Client: The target is a hemerythrin-like metal-binding protein from Desulfocurvibacter africanus: MGKITWCSDFCVGVAEIDAQHERLVSMVNELFRAYMLGREKDVLSDIITGLSDYTAYHFSTEERLMDEHAYPATAEHRLEHREFIDRSIDFLLAYTSSNQEQNLAPVVLDYLEDWLLKHIRGTDVELGEFLRDKGVQ

The starting minibinder is: NLEELEKEMDEVFKLIMALLRELKATVKELIRVRKELKAAGGGSEELKKEIKRLQKKIEEIAKEHKEALKIWLEIYKAIKRANQ

Computed backbone of the complex, before any changes:
């Protein structure tokens, strides 16, 4: 069982974005399952770096689509992406400066769930509605 | 003027992206060196010094990123005010 149950409520109606959102949710659930099994320190570095890489890739997808279609709220949407990246750097700093004795997984999981759900189900739904109106599938 | 602000915002954004690339590479290098230290039994002073060097580099890159992001936000706000 994952921390986030993927369902149709997360879909914004743009196939590339929805597939990437599903992948992001699966990565959060992977960290959650490792945490529940007491193995989070074995996977935390891989998941944090993988999430960082994949969210940058995902944000670039959304920002490209926003630019291509002249999305009116591009700047506001980019600001949310930069806020997430800034917070992710804080997690990387905490992880890299420790000798892994501090358990960061609960803090990372709480932030990821809260931010990801708000962003996907709010800001990205607005983008998805705009893109569908422009004929993007 | 507005054109100069937009050019500056693009330049800062390019800096932010370069810092993120360097940060990711440095974190991956740190992880690799930590694994090497563990495989060596944890006693290598050379590997311990390299870990400290990489940790300091990561801190410096993260500080530069926060400073660049602050500048980007200030330019964004200035452009928004000029368009009102």
């Amino acid at each position: 069982m994952g921390k986030i149950t993927w369902c149709s409520d997360f879909c914004v109606g743009v196939a590339e974005i929805d597939a990437q959102h599903e992948r992001l949710v699966s990565m959060v659930n992977e960290l959650f399952r490792a945490y529940m099994l007491g193995r989070e320190k074995d996977v935390l570095s891989d998941i944090i770096t993988g999430l960082s890489d994949y969210t940058a890739y995902h944000f670039s997808t959304e920002e490209r689509l926003m630019d291509e279609h002249a999305y009116p709220a591009t700047a506001e949407h980019r600001l949310e992406h930069r806020e997430f990246i800034d917070r992710s750097i804080d997690f990387l700093l905490a992880y890299t400066s420790s000798n892994q004795e501090q358990n960061l997984a609960p803090v990372v999981l709480d932030y990821l769930e809260d931010w990801l759900l708000k962003h996907i189900r709010g800001t990205d739904v607005e983008l998805g509605e705009f893109l569908r109106d422009k004929g993007v599938q | 003027n507005l054109e100069e602000l937009e050019k500056e915002m693009d330049e800062v954004f390019k800096l932010i992206m370069a810092l993120l690339r360097e940060l990711k590479a440095t974190v991956k290098e740190l992880i690799r060196v930590r694994k090497e230290l563990k495989a060596a039994g944890g006693g290598s002073e050379e590997l311990k010094k390299e870990i400290k060097r990489l940790q300091k580099k990561i801190e410096e890159i993260a500080k530069e990123h926060k400073e660049a992001l602050k500048i980007w936000l200030e330019i964004y706000k200035a452009i928004k005010r000029a368009n009102q």

Consultant: Every structure and outcome here is computed, and none comes from a binding measurement.

Client: The first trial changes binder leucine 30 to methionine and glutamine 55 to phenylalanine. Leu30 packs against target Thr96, and Gln55 hydrogen-bonds to its backbone. How does this stack up against the start?

Consultant: Far behind in predicted binding, with no reliable bound arrangement. Phenylalanine cannot make that hydrogen bond, but either substitution could be responsible.

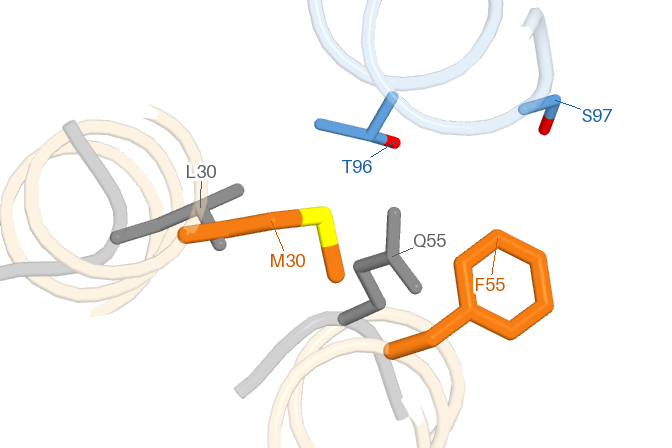
Binder substitutions leucine 30 to methionine and glutamine 55 to phenylalanine near target Thr96 and Ser97, with old side chains gray, new ones orange and target residues blue. Each close-up shows one of several predicted models, with close polar atoms joined by dashes; a bond that most other predictions lack is treated as absent in the text.

Client: Do arginine 34 to lysine and leucine 69 to aspartate improve binding? Arg34 hydrogen-bonds to the target backbone at Thr96 and Ser98, while Leu69 rests on target Asp86.

Consultant: No, predicted binding stays about the same. Lys34 only grazes Thr96, and binder Lys66 loses its salt bridges. Asp69 pairs with target Arg82 but sits near the like-charged Asp86, so gains and losses may cancel.

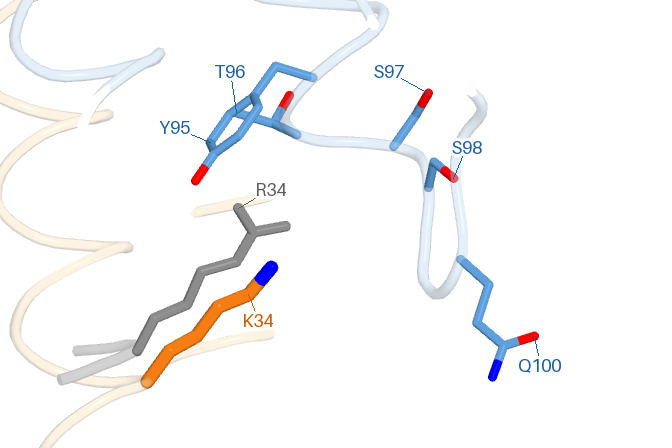
Arginine 34 to lysine, with target Tyr95 through Ser98 and Gln100.

Client: True or false: leucine 30 to phenylalanine, at the contact with target Thr96, would favor binding.

Consultant: True, by a large predicted margin, and this becomes the working design. Phe30 still meets Thr96, and binder Ile31 now reaches target Tyr95, though Arg34 loses its bond to Thr96. The ring may fill the space better, but the contacts hardly explain so large a gain.

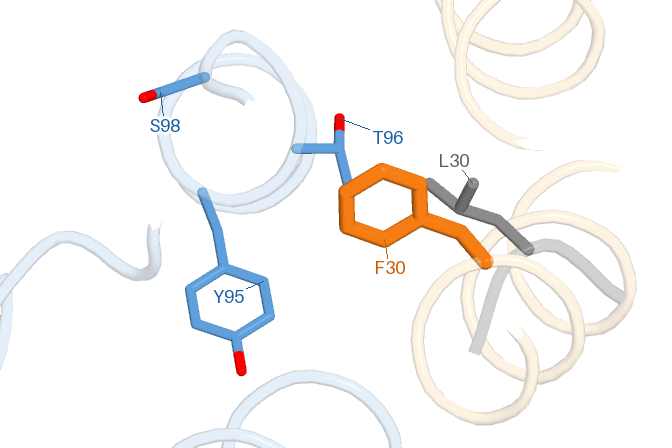
Leucine 30 to phenylalanine, with target Tyr95, Thr96 and Ser98.

Client: Where do aspartate 10 to serine and phenylalanine 13 to proline rank together? Asp10 has no lasting target contact, and Phe13 lies against target Arg82.

Consultant: Below the working design, as modelled. Neither new residue holds a contact, and binder Val27 leaves target Thr96. Proline may disturb the first helix, though its effect is not isolated.

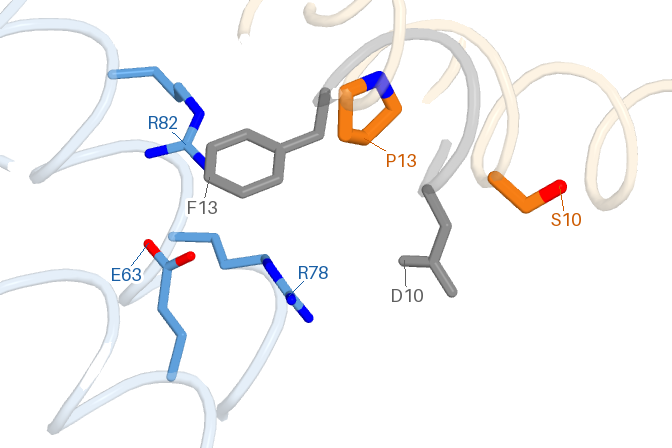
Aspartate 10 to serine and phenylalanine 13 to proline, with target Glu63, Arg78 and Arg82.

Client: Would binding suffer from phenylalanine 13 to alanine, again by target Arg82, plus leucine 20 to tyrosine? Leu20 touches target Ile85 and Ile89.

Consultant: No, it is predicted to improve, and both are carried forward. Tyr20 keeps those contacts and adds target Ala56 and Ser88. Ala13 scarcely reaches Arg82, but binder Ile16 now does. The broader tyrosine contact plausibly helps, although the credit cannot be divided.

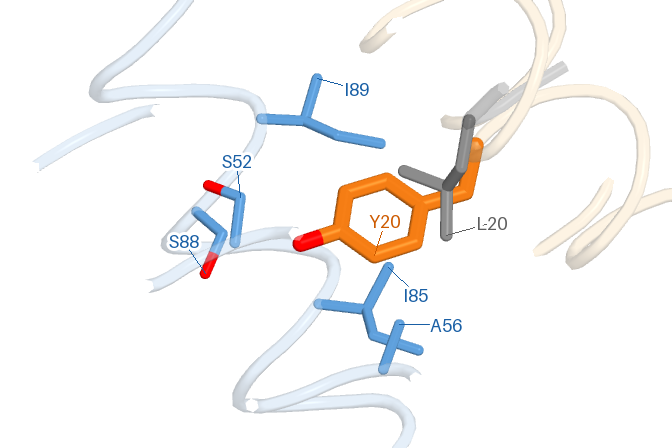
Leucine 20 to tyrosine, with target Ser52, Ala56, Ile85, Ser88 and Ile89.

Client: How does lysine 24 to arginine compare? Lys24 lies against target Ser52 and forms a salt bridge with target Asp53.

Consultant: It comes out ahead in the predictions and joins the working design. Arg24 keeps the same partners, while binder Tyr20 gains a hydrogen bond to target Ser88. Arginine's broader charged group may help settle the tyrosine one helical turn away.

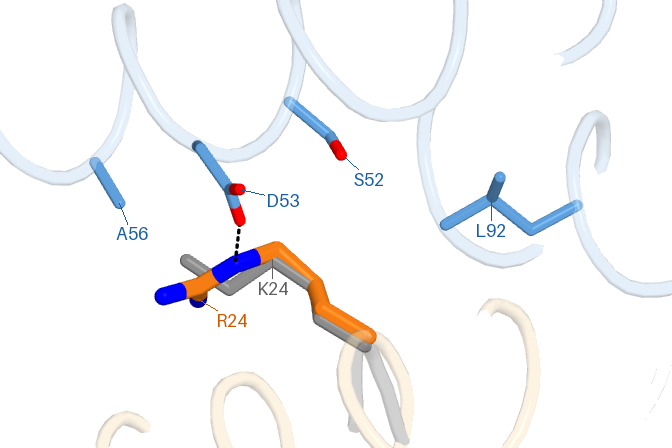
Lysine 24 to arginine, with target Ser52, Asp53, Ala56 and Leu92.

Client: Does leucine 23 to arginine strengthen binding? Leu23 nestles against target Ile89 and Leu92.

Consultant: No, predicted binding is far worse, and no convincing complex emerges. The likely cause is a long, charged side chain forced into a hydrophobic patch.

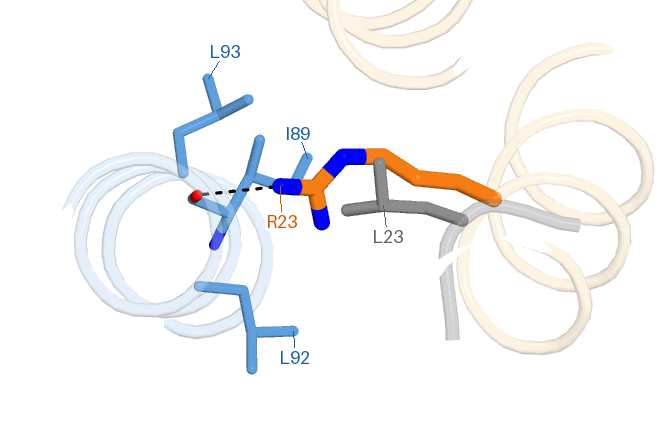
Leucine 23 to arginine, with target Ile89, Leu92 and Leu93.

Client: True or false: leucine 2 to isoleucine with tyrosine 20 to leucine would favor binding. Leu2 has no persistent target contact, while Tyr20 spans target Ala56, Ile85, Ser88 and Ile89.

Consultant: False, the pair is expected to weaken it. Ile2 makes no steady contact either, and Leu20 retains only the two isoleucines. Losing the tyrosine's reach and hydrogen bond is the likelier explanation.

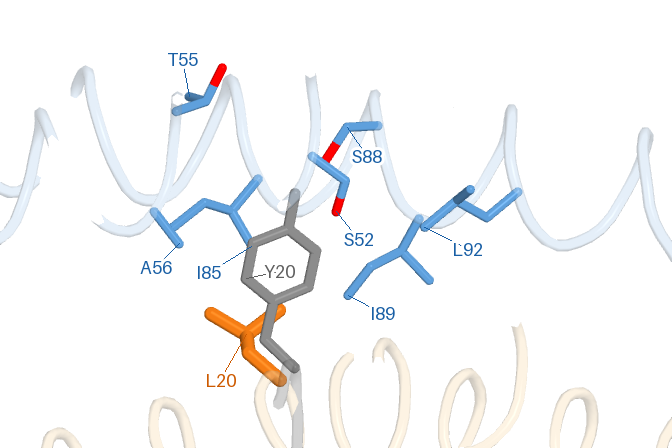
Tyrosine 20 to leucine, with target residues including Ala56, Ile85, Ser88 and Ile89.

Client: How should leucine 69 to valine, beside target Asp86, be ranked?

Consultant: Below the working design in computed binding. Val69 only brushes Asp86, and binder Leu23 and Ile58 lose contact with target Leu92 and Leu93, respectively. Valine branches next to the backbone, which may suit this helical position poorly.

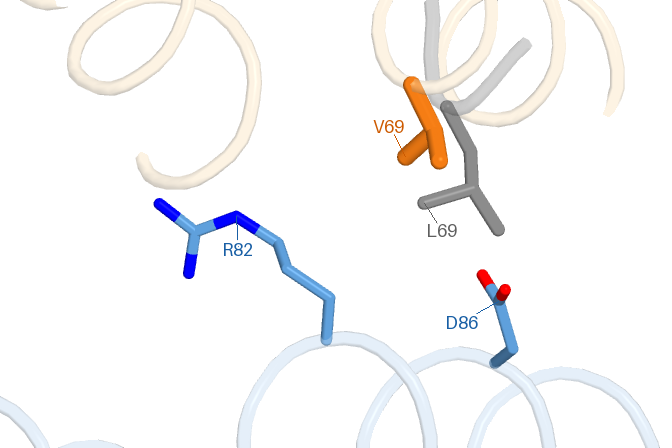
Leucine 69 to valine, with target Arg82 and Asp86.

Client: Would arginine 24 to lysine plus leucine 73 to glutamate hurt? Arg24 contacts target Ser52 and Asp53, and Leu73 just skims target Leu79.

Consultant: Yes, predicted binding suffers greatly. Lys24 keeps the salt bridge, but binder Tyr20 loses its contact with target Ala56 and its bond to Ser88. That fits arginine supporting the tyrosine. Glu73 still only skims Leu79, though its charge may add to the loss.

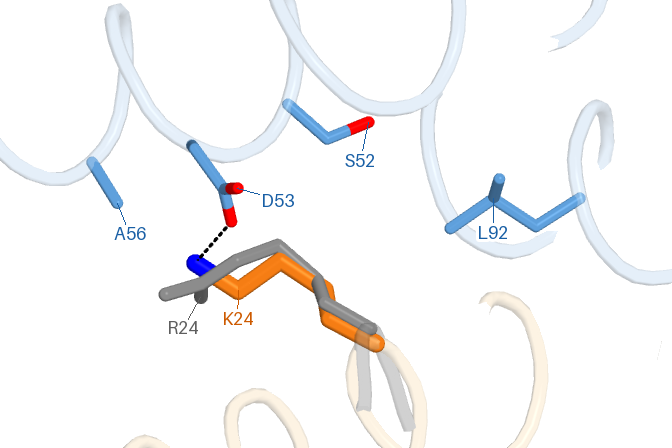
Arginine 24 to lysine, with target Ser52, Asp53, Ala56 and Leu92.

Client: How does tyrosine 20 to leucine fare alongside histidine 65 to aspartate? Tyr20 reaches from target Ala56 to Ile89, and His65 covers target Ile85, Asp86 and Ile89.

Consultant: It falls behind in the predictions. Leu20 again gives up Ala56 and Ser88, while Asp65 packs only on Ile89 and brings negative charge close to Asp86. Either could cost binding.

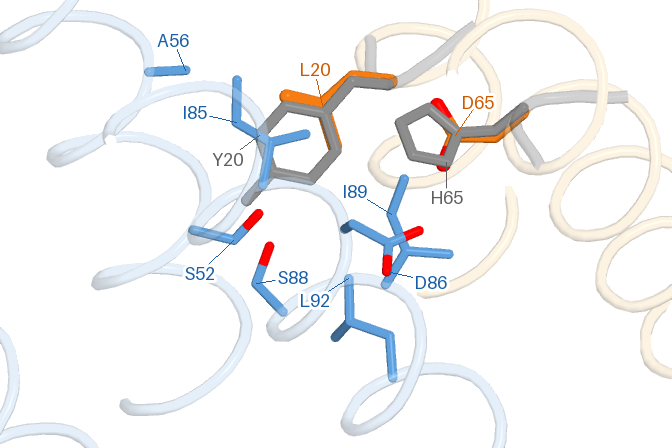
Tyrosine 20 to leucine and histidine 65 to aspartate, with target residues including Ala56, Asp86, Ser88 and Ile89.

Client: Does leucine 69 to tyrosine, at the target Asp86 contact, make binding better?

Consultant: No, modelled binding barely moves, so leucine stays. Tyr69 touches both Asp86 and target Arg82. There seems to be room for a ring, but little reward from these charged neighbors.

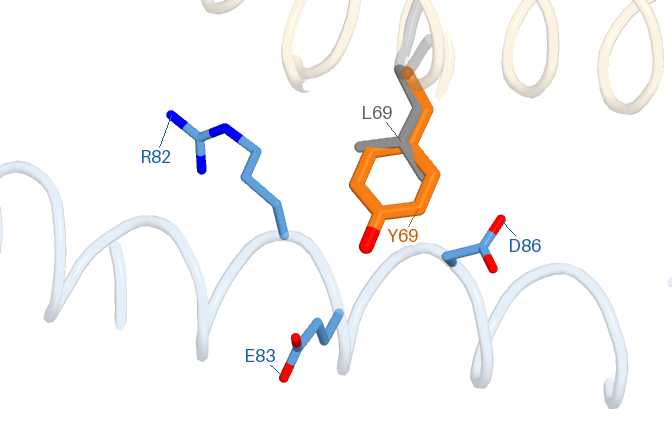
Leucine 69 to tyrosine, with target Arg82, Glu83 and Asp86.

Client: True or false: leucine 73 to isoleucine would favor binding. Leu73 has only a glancing contact with target Leu79.

Consultant: False, binding is predicted to be essentially unaffected. Ile73 sits just as loosely, so a similar hydrophobic residue probably changes little at this edge.

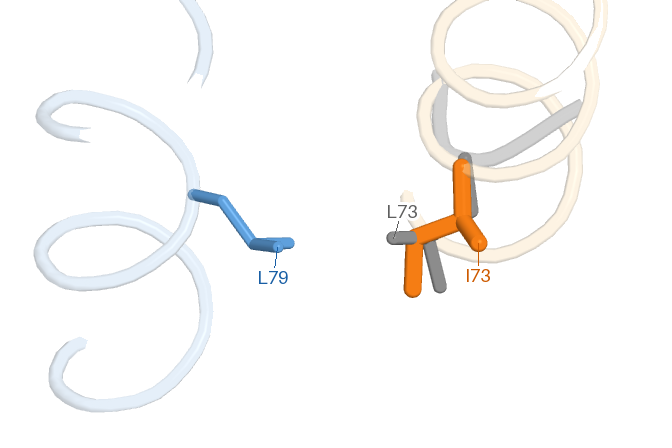
Leucine 73 to isoleucine, with target Leu79.

Client: Where does glutamate 59 to aspartate rank? Glu59 leans on target Leu93.

Consultant: About level with the working design in predicted binding. The shorter Asp59 hardly reaches Leu93 or target Ser97, and binder Gln55 trades its bond with the Thr96 backbone for one with the side chain. The glutamate's contact appears dispensable.

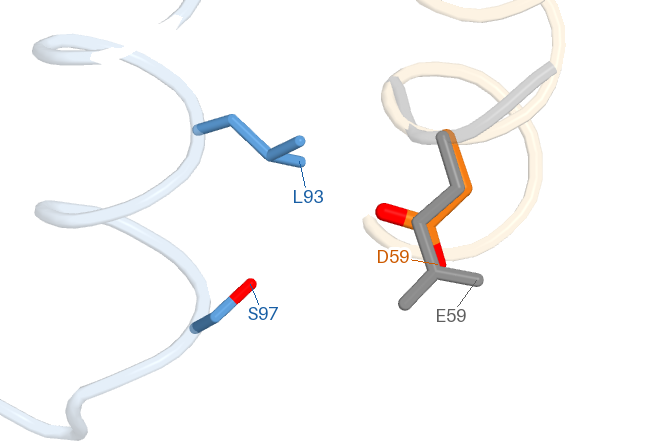
Glutamate 59 to aspartate, with target Leu93 and Ser97.

Client: Would binding suffer from arginine 34 to methionine? Arg34 now packs against target Tyr95 and hydrogen-bonds to it.

Consultant: No, it is expected to hold steady, even though Met34 keeps no stable target contact. An exposed hydrogen bond may be worth little when water can replace it. Arginine stays.

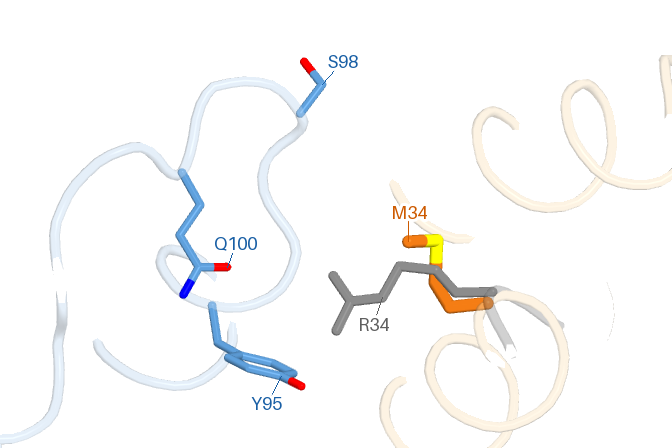
Arginine 34 to methionine, with target Tyr95, Ser98 and Gln100.

Client: How do isoleucine 31 to alanine and leucine 69 to isoleucine stack up? Ile31 touches target Ser45 and Tyr95, and Leu69 touches target Asp86.

Consultant: Far behind, by prediction. Ala31 scarcely reaches either partner and may leave a gap. Ile69 keeps its contact, but binder His65 loses Asp86 and binder Ile58 loses target Leu93, so both substitutions are suspect.

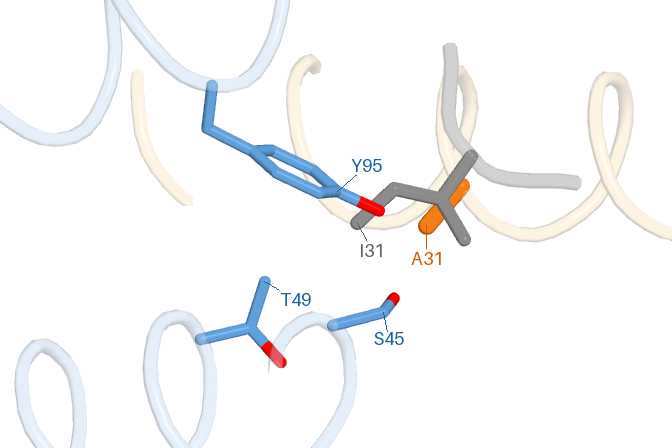
Isoleucine 31 to alanine, with target Ser45, Thr49 and Tyr95.

Client: Does leucine 69 to isoleucine alone, against target Asp86, improve binding?

Consultant: No, predicted binding is worse. Ile69 still meets Asp86, but the same binder His65 and Ile58 contacts disappear. As with valine, branching near the backbone may unsettle the second helix. The drop is smaller than with the pair, suggesting that Ala31 carries its own cost.

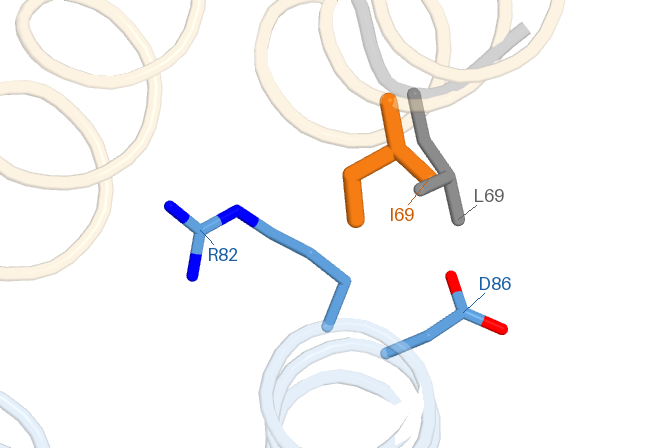
Leucine 69 to isoleucine, with target Arg82 and Asp86.

Client: Which design is best overall?

Consultant: The one carrying Ala13, Tyr20, Arg24 and Phe30, with a confidently modelled interface and far better predicted binding than the start: NLEELEKEMDEVAKLIMALYRELRATVKEFIRVRKELKAAGGGSEELKKEIKRLQKKIEEIAKEHKEALKIWLEIYKAIKRANQ

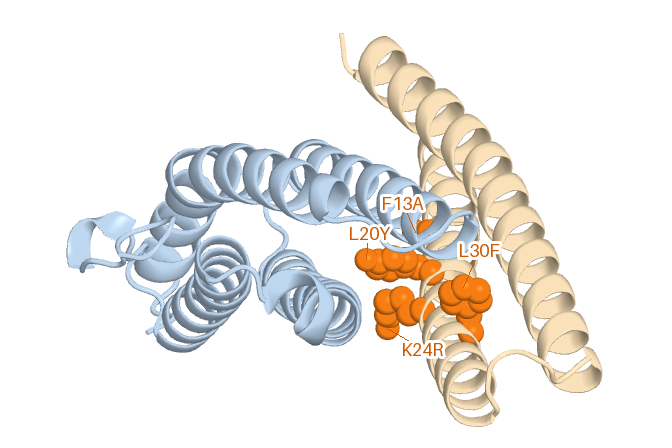
The final complex, with the target pale blue, the binder pale orange and side chains that differ from the start as orange spheres.

Client: What does this target want from a binder?

Consultant: The predictions favor hydrophobic coverage of the target helix running from Ile85 to Thr96. On the binder, that means phenylalanine at 30 against Thr96, leucine at 23 against Ile89 and Leu92, and probably a sizeable nonpolar residue at 31 against Tyr95. Tyrosine at 20 appears to supply both packing and a hydrogen bond to target Ser88, helped by arginine at 24, which pairs with target Asp53. Binder Lys28 and Lys66 also form salt bridges with target aspartates, though their value is untested.

Binder positions 34, 59 and 73 tolerate the single substitutions tried, and 69 accepts leucine or tyrosine. The predictions argue against arginine at 23 and valine or isoleucine at 69. Less firmly, since these come only in pairs, they discourage proline at 13, phenylalanine at 55, aspartate at 65 and glutamate at 73.